# Reshaping a minibinder against a HicA family toxin

The surface this binder covered had two halves: a stretch of β-sheet and the helix beside it. Prolines and isoleucines gave it a nonpolar middle, arginines lined its edges, and a loop at one end offered backbone groups for hydrogen bonding. It belonged to a bacterial HicA family toxin from a type II toxin-antitoxin system.

Target sequence: MRVLSGKAVCQILKRHGFVQIRQRGSHVIMQKKSSNSTITVPVPNHSELKIGTLRSIIRQCGIAKAEFD

Starting 94-residue minibinder: QKREKRIKRILKRNALRFIKENEDRKDEIIAQLDPEMAAAYRMLVGQYLEEGYDYDDDEDEYDQNLDIFIDLIKDEIDKSDIYRMIYDAIFGGL

Predicted starting complex, target first:
Amino acid sequence: MRVLSGKAVCQILKRHGFVQIRQRGSHVIMQKKSSNSTITVPVPNHSELKIGTLRSIIRQCGIAKAEFD
Amino acid sequence: QKREKRIKRILKRNALRFIKENEDRKDEIIAQLDPEMAAAYRMLVGQYLEEGYDYDDDEDEYDQNLDIFIDLIKDEIDKSDIYRMIYDAIFGGL
Repeated sequence: MRVLSGKAVCQILKRHGFVQIRQRGSHVIMQKKSSNSTITVPVPNHSELKIGTLRSIIRQCGIAKAEFD
Repeated sequence: QKREKRIKRILKRNALRFIKENEDRKDEIIAQLDPEMAAAYRMLVGQYLEEGYDYDDDEDEYDQNLDIFIDLIKDEIDKSDIYRMIYDAIFGGL
């Protein structure tokens, strides 16, 4: 799994229907609404996301892991 | 600076302790949180309970999920009983 920035992760999320709904100092909130669900994912404002953080985001967002390669 | 870093480490350990001590209630707790806090809580559960990641005090400034969780809870003490309980676990009784 390669190193990704918070910005890069947010761009991947945007391609899969997420939009930024809020920004805080330490993170942005990305959200995807569909007909039957709403998925909310906080993404750290960092140039390098740690592996545990990235794995947690991938698990939460419901997007295939391969899309983050 | 040095004192601020020490305080952050204590807060992160307290947050993680709360999550580990309440593993059997995690679904009940998440159901009482708003979407942003619930997402942050779920990320910590996944990272520290399911994946078995260990918090490293020497690199505490790099634990991004704990930073997010603490940042979200610090301004929410009076939102509900569960928020007050979490806030007190992290900030109270130090």

All structures and outcomes here were computed by a prediction model, not measured, and real binding may differ.

The starting binder relied mainly on its third and fifth helices. The third reached from Arg22 and Arg24 on the target's sheet, across Pro42, to Arg55 and Arg59 on the target's helix. The fifth ran from the target's loop around Lys50 back toward His27. Each mutant was made from the best design so far, the incumbent, and compared with it.

## 1. E36L, E51K and D71S

Binder Glu36 formed salt bridges with target Arg22 and Arg24 and leaned on Ile29. Binder Glu51 paired with target Arg55, while binder Asp71 grazed target Arg24, Ser26 and His27. After these substitutions, the binder was predicted to bind about as before, and the incumbent stayed.

In a shifted pose, Leu36 lay against target Ile29, Thr40 and Pro42, Ser71 hydrogen-bonded to target His27, and Lys51 had no lasting partner. New packing and hydrogen bonds may have offset the lost salt bridges.

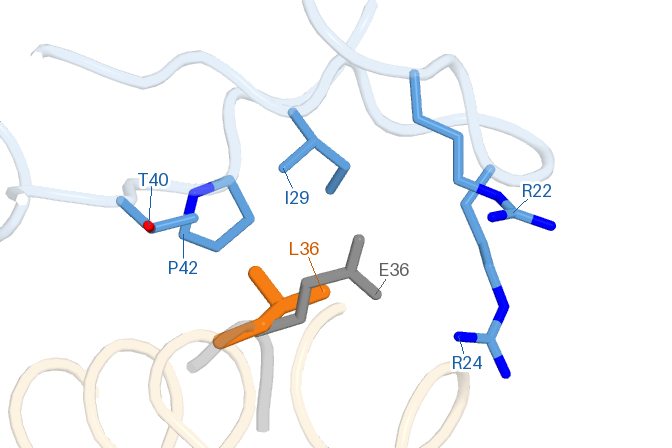
E36L, with the old side chain in gray, the new in orange, and target Arg22, Arg24, Ile29, Thr40 and Pro42 in blue. These views use one predicted model apiece and draw its polar contacts as dashes; a bond that most other predictions lack is treated as absent in the text.

## 2. L72R

Leu72, on the binder's fifth helix, rested against target Arg24 and His27. If it became arginine, the binder was expected to bind far worse, so leucine stayed.

The mutant could not be placed reliably on the target. Probably a positive charge was unwelcome beside target Arg24, where a nonpolar side chain had fitted.

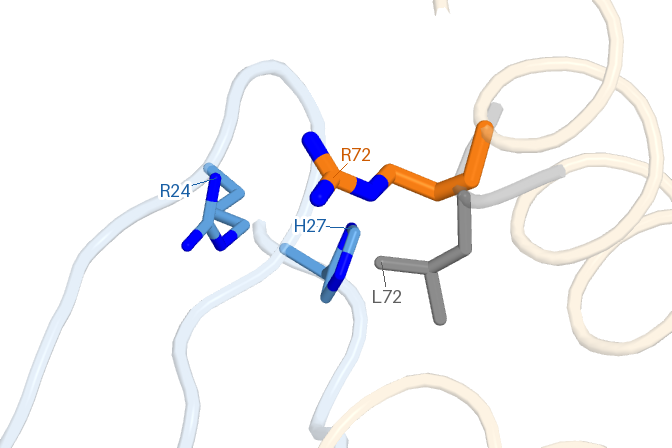
L72R beside target Arg24 and His27.

## 3. Q64W

Gln64, also on the binder's fifth helix, lay against target His46 and Lys50 and hydrogen-bonded to Thr53 and the backbone of Glu48 and Lys50. The Q64W form was predicted to grip less tightly and was dropped.

No dependable arrangement emerged. A glutamine amide can both donate and accept hydrogen bonds, and a bulky indole presumably could not match its fit to the loop.

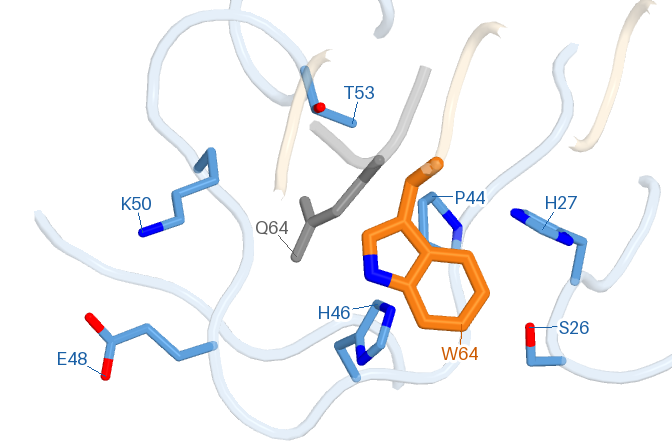
Q64W among target residues including His46, Glu48, Lys50 and Thr53.

## 4. L49I and F69L

Neither Leu49 on the binder's third helix nor Phe69 on its fifth touched the target consistently. With both replaced, predicted binding was much the same, and the incumbent remained.

The new side chains also stayed clear of the target, as one might expect of conservative exchanges outside the interface.

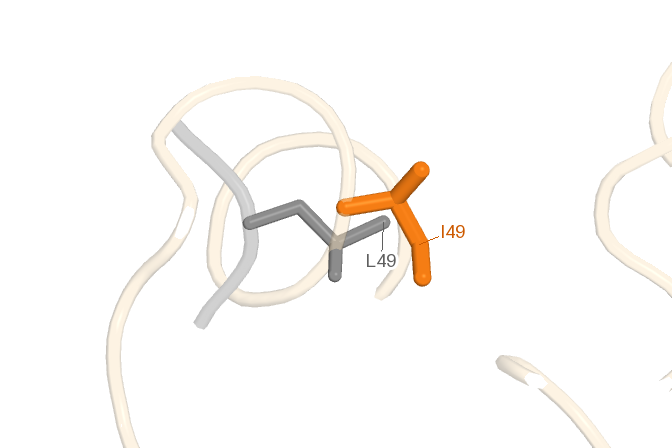
L49I, with no target residue near enough to draw.

## 5. Q47L, I68V and I77D

Binder Gln47 brushed Gly52, Thr53 and Ser56 on the target's helix, and binder Ile68 sat on target His27, Pro42 and Pro44. Ile77, in a binder loop, had no regular partner. Given these substitutions, the binder was expected to bind about equally well, and none was kept.

Leu47 settled on target Gly52, the shorter Val68 retained only target His27, and Asp77 stayed unengaged. Gains elsewhere, including a hydrogen bond from binder Glu61 to the backbone of target Gly52, may have compensated for leaving the prolines.

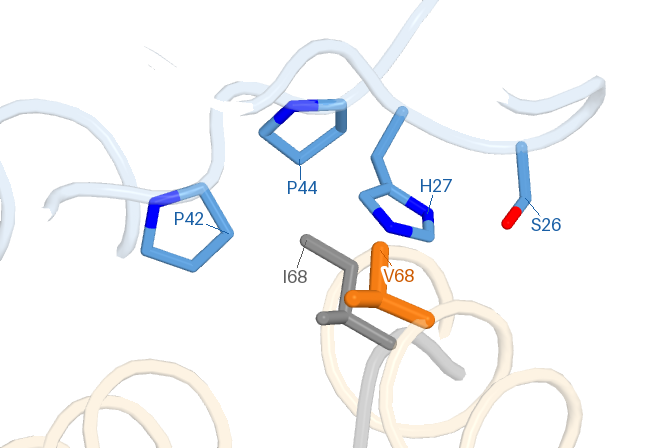
I68V with target Ser26, His27, Pro42 and Pro44.

## 6. A39N and Q64L

Ala39, on the binder's third helix, lay against target Pro42, and binder Gln64 held the target's loop. The doubly substituted form had a far weaker predicted grip and was discarded.

Its position on the target was uncertain. Leucine cannot supply the glutamine's hydrogen bonds, and asparagine might have crowded the proline, but the two effects could not be separated.

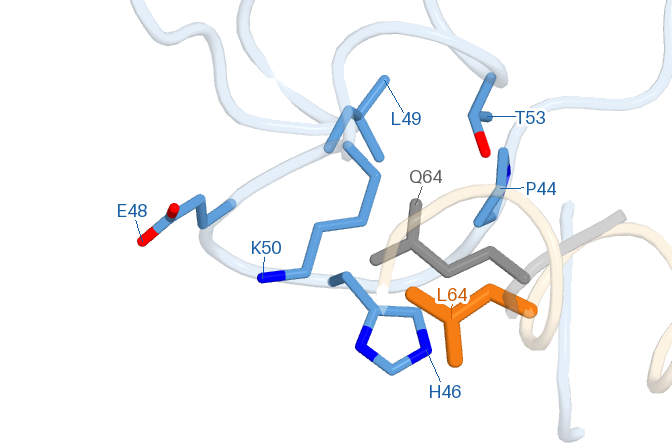
Q64L, laid onto the incumbent's pose, near target His46, Glu48, Lys50 and Thr53.

## 7. N65L

Asn65, on the binder's fifth helix, touched target Thr53 and hydrogen-bonded to target Ser56. After N65L, the binder was predicted to bind far more tightly, and this mutant became the incumbent.

Leu65 kept the Thr53 contact without the hydrogen bond, and binder Arg42 eased off target Gln60. In this design binder Gln47 bonded to target Ser56, while binder Gln64 nestled more fully into the loop. Leucine may have been cheaper to bury than asparagine, and it favors a helix more, which could have steadied the neighboring Gln64.

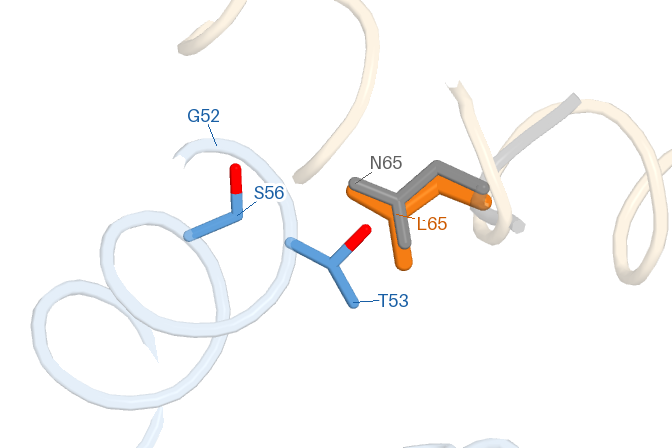
N65L facing target Gly52, Thr53 and Ser56.

## 8. E36Q, A39H and Q47H

Along the binder's third helix, Glu36 engaged target Arg22, Arg24 and Ile29, Ala39 now met target Thr40, and Gln47 touched target Gly52 and Ser56. If all three were replaced, binding was expected to be far worse, so the incumbent stood.

There was no trustworthy pose to inspect. Histidine may have been too large for the alanine's place, though the lost charge or the change beside target Ser56 could also have contributed.

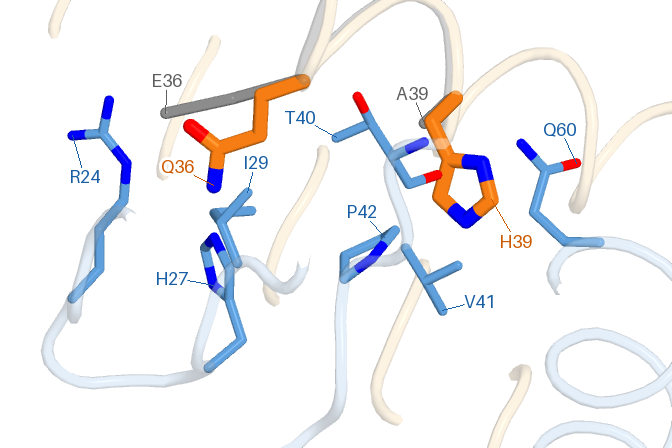
E36Q and A39H, laid onto the incumbent's pose, near target Arg24, Ile29, Thr40 and Pro42.

## 9. P35D, Y53E and Q64E

Binder Pro35 skimmed target Thr40, and binder Tyr53 skimmed target Gly52 and Arg55. Binder Gln64 made its hydrogen bonds amid target Pro44, His46, Leu49, Lys50 and Thr53. This form was modelled as holding less tightly and was set aside.

The binder shifted, and Glu64 bonded to target Ser26 and His46 in place of the glutamine's backbone partners. Binder Ile68 left the prolines, while Asp35 and Glu53 offered little contact. A carboxylate lacks the amide's donor, which may explain the rearrangement.

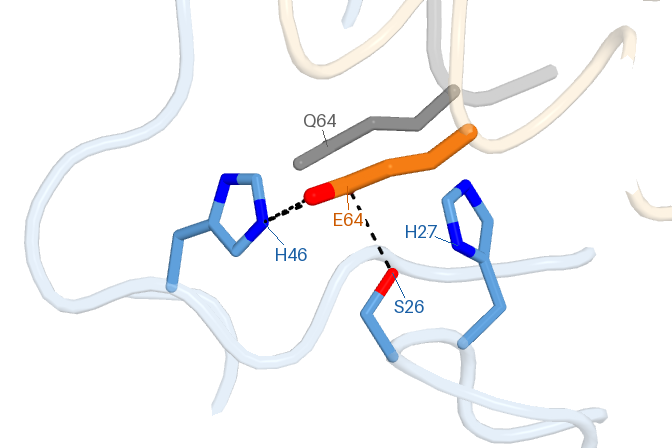
Q64E, with the old binder laid onto the new pose, beside target Ser26, His27 and His46.

## 10. R42H, M43L and Q64M

Binder Arg42 just reached target Gln60, binder Met43 spanned target Pro42, Ser56, Ile57 and Gln60, and binder Gln64 occupied the loop site. After the substitutions, computed binding was far looser, and the mutant was rejected.

No clear binding mode appeared. Methionine has roughly glutamine's length but no amide, and branched leucine may have fitted the central patch poorly. Either could have been responsible.

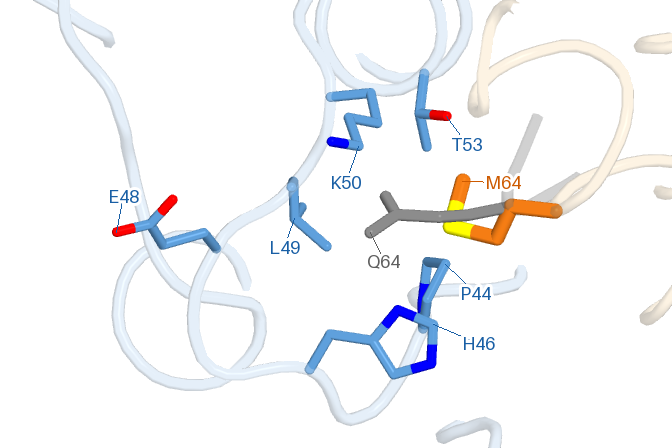
Q64M with target Pro44, His46, Glu48, Leu49, Lys50 and Thr53.

## 11. E50T and Q64K

Binder Glu50 formed a salt bridge with target Arg59, while binder Gln64 bonded to the loop backbone. If both were changed, the binder was predicted to bind far worse, and neither change was retained.

The complex was poorly defined. Removing an acid and adding a base probably suited this positively charged surface badly, and lysine could not accept a hydrogen bond as glutamine could.

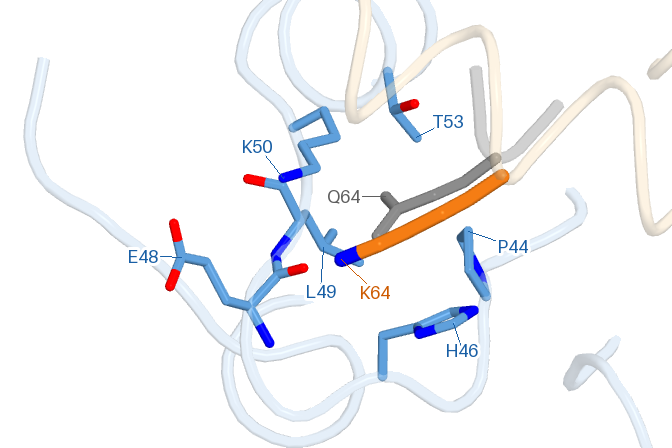
Q64K, laid onto the incumbent's pose, near target His46, Glu48, Lys50 and Thr53.

## 12. A39G, L65N and D75E

Binder Ala39 rested on target Thr40 and binder Leu65 on target Thr53, while binder Asp75 had no consistent partner. The resulting form was predicted to grip far less tightly and went no further.

Gly39 made only glancing contacts, Asn65 recovered its bond to target Ser56, and Glu75 gained a salt bridge with target Arg24. Undoing N65L was the likeliest cause, given its effect alone, although glycine may also have loosened the third helix.

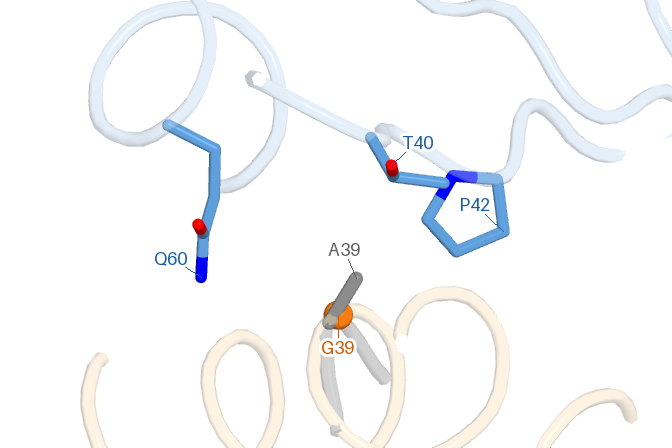
A39G near target Thr40, Pro42 and Gln60.

## 13. E61D, Q64L and L72Y

Binder Glu61 grazed target Lys50, binder Gln64 held the loop, and binder Leu72 covered target Arg24 and His27. After these substitutions, the modelled binding was much weaker, leaving the incumbent in place.

The mutant found no convincing placement. Loss of the glutamine's amide was again a plausible cause, so little could be concluded about Asp61 or Tyr72.

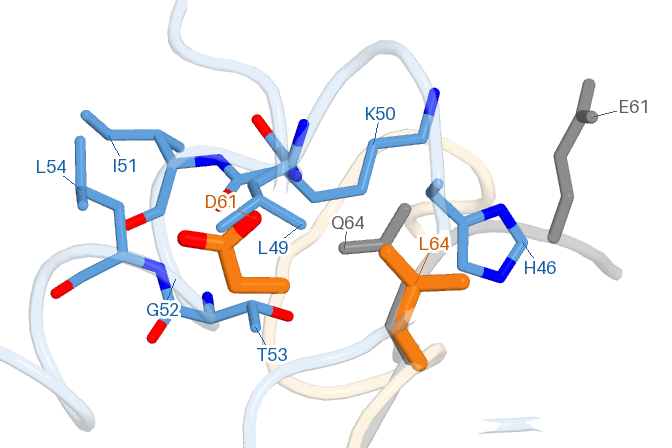
Q64L and E61D, laid onto the incumbent's pose, near target His46, Leu49, Lys50, Gly52 and Thr53.

## 14. P35K, Y62N and L72M

Binder Pro35 and Tyr62 lightly touched target Thr40 and Lys50, respectively, and binder Leu72 lay on target Arg24 and His27. With all three changed, the binder was expected to bind better, and it became the incumbent.

Lys35 and Asn62 remained peripheral, Met72 kept only target His27, and binder Ile68 lost target Pro42. The contacts did not explain the gain, and no single substitution could be credited.

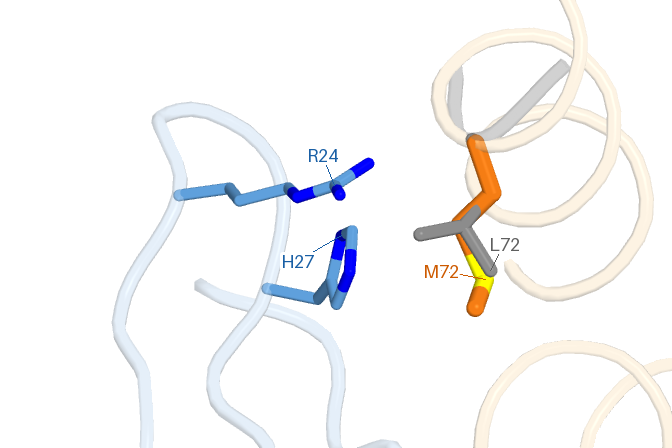
L72M beside target Arg24 and His27.

## 15. E23R and D60I

Glu23, in a binder loop, and Asp60, in its fourth helix, made no sustained contact with the target. The form carrying both substitutions was predicted to grip more tightly and took over as incumbent.

Neither new residue engaged the target. Binder Ile68 regained target Pro42, while binder Tyr53 let go of target Gly52 and Arg55. Any benefit was presumably indirect, perhaps through the binder's own fold.

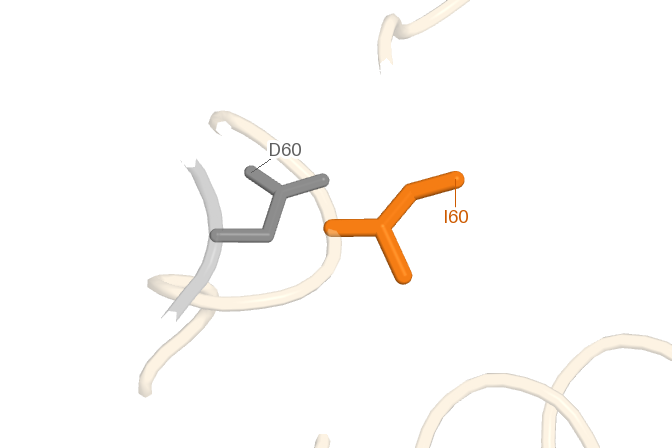
D60I, with no target residue near enough to draw.

## 16. E36W, Q64L and D71S

Binder Glu36 paired with target Arg22 and touched Ile29, binder Gln64 still bonded to the loop backbone, and binder Asp71 now hydrogen-bonded to target Ser26. After their replacement, the binder was predicted to bind far more loosely, and the mutant was dropped.

Its pose was unresolved. The result resembled those of the other Q64L mutants, although the bulky tryptophan or the loss of the acids may have added to it.

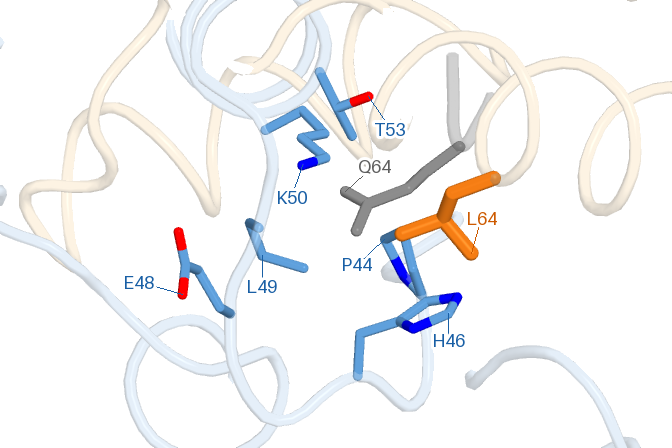
Q64L, laid onto the incumbent's pose, among target Pro44, His46, Glu48, Leu49, Lys50 and Thr53.

## 17. K2N and D75E

Lys2, in the binder's first helix, had no stable partner, and binder Asp75 only brushed target Arg24. If both were substituted, the binder was expected to bind about equally well, so the incumbent remained.

Asn2 stayed unengaged, while the longer Glu75 formed a salt bridge with target Arg24. At the rim of the interface, competition from water may have left that pairing worth little.

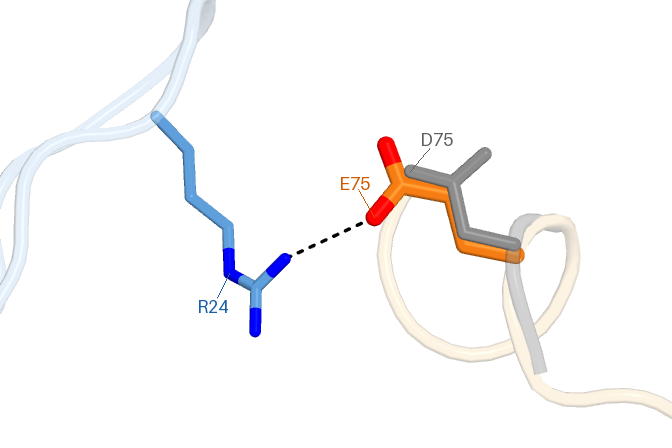
D75E with target Arg24.

## 18. D63F, I68M and D71I

Asp63, in a binder loop, held nothing on the target. Binder Ile68 sat on target His27, Pro42 and Pro44, and binder Asp71 bonded to target Ser26. This form had a far weaker computed grip and was not kept.

Met68 retained target His27 and Pro42 but missed Pro44, and neither Phe63 nor Ile71 found a regular partner. Trading two acids for idle hydrophobic groups near a basic target may have been costly, despite a new salt bridge from binder Glu76 to target Arg24.

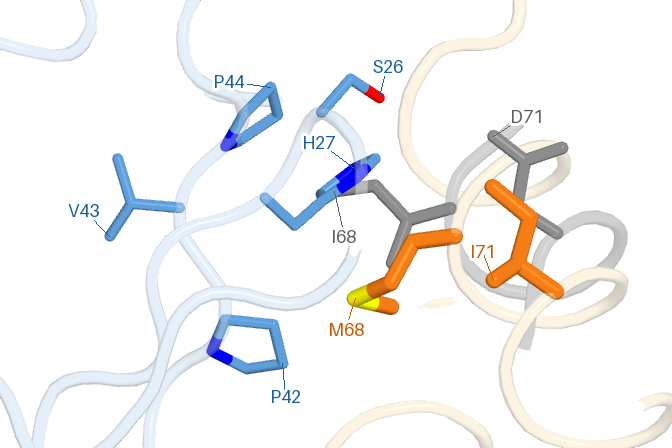
I68M and D71I near target Ser26, His27, Pro42, Val43 and Pro44.

## The best design and what the target wants

The best design was mutant 15, which carried E23R, P35K, D60I, Y62N, N65L and L72M. It was predicted to bind far better than the start, with a confidently modelled interface.

Final sequence: QKREKRIKRILKRNALRFIKENRDRKDEIIAQLDKEMAAAYRMLVGQYLEEGYDYDDDEIENDQLLDIFIDMIKDEIDKSDIYRMIYDAIFGGL

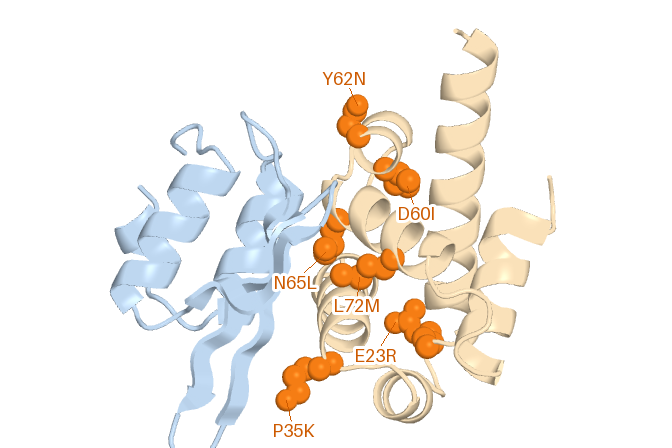
The final complex, with the target in pale blue, the binder in pale orange and the side chains that differ from the start as orange spheres.

Above all, the predictions favored glutamine at binder position 64, hydrogen-bonded to the backbone of target Glu48 and Lys50. Every mutant that replaced it fared worse, although only tryptophan was tested alone. Beside it they favored leucine over asparagine at 65, against target Thr53, the one gain traceable to a single substitution.

Across the middle, the favored designs kept nonpolar side chains: a small alanine at 39 by target Thr40, methionine at 43 between target Pro42 and the helix, isoleucine at 68 over target His27 and the prolines, and leucine or methionine at 72. Valine at 68 was tolerated in one combination. Polar residues completed the rim, where binder Glu36 and Glu51 paired with target Arg22 and Arg59, and binder Gln47 and Asp71 bonded to target Ser56 and Ser26. These looked more negotiable, since each was replaced in an early mutant without a net predicted loss.

The predictions argued against arginine at binder position 72 and against giving up the amide at 64. Less certainly, they disfavored replacing the alanine at 39. An extra salt bridge at the rim was not enough to improve predicted binding.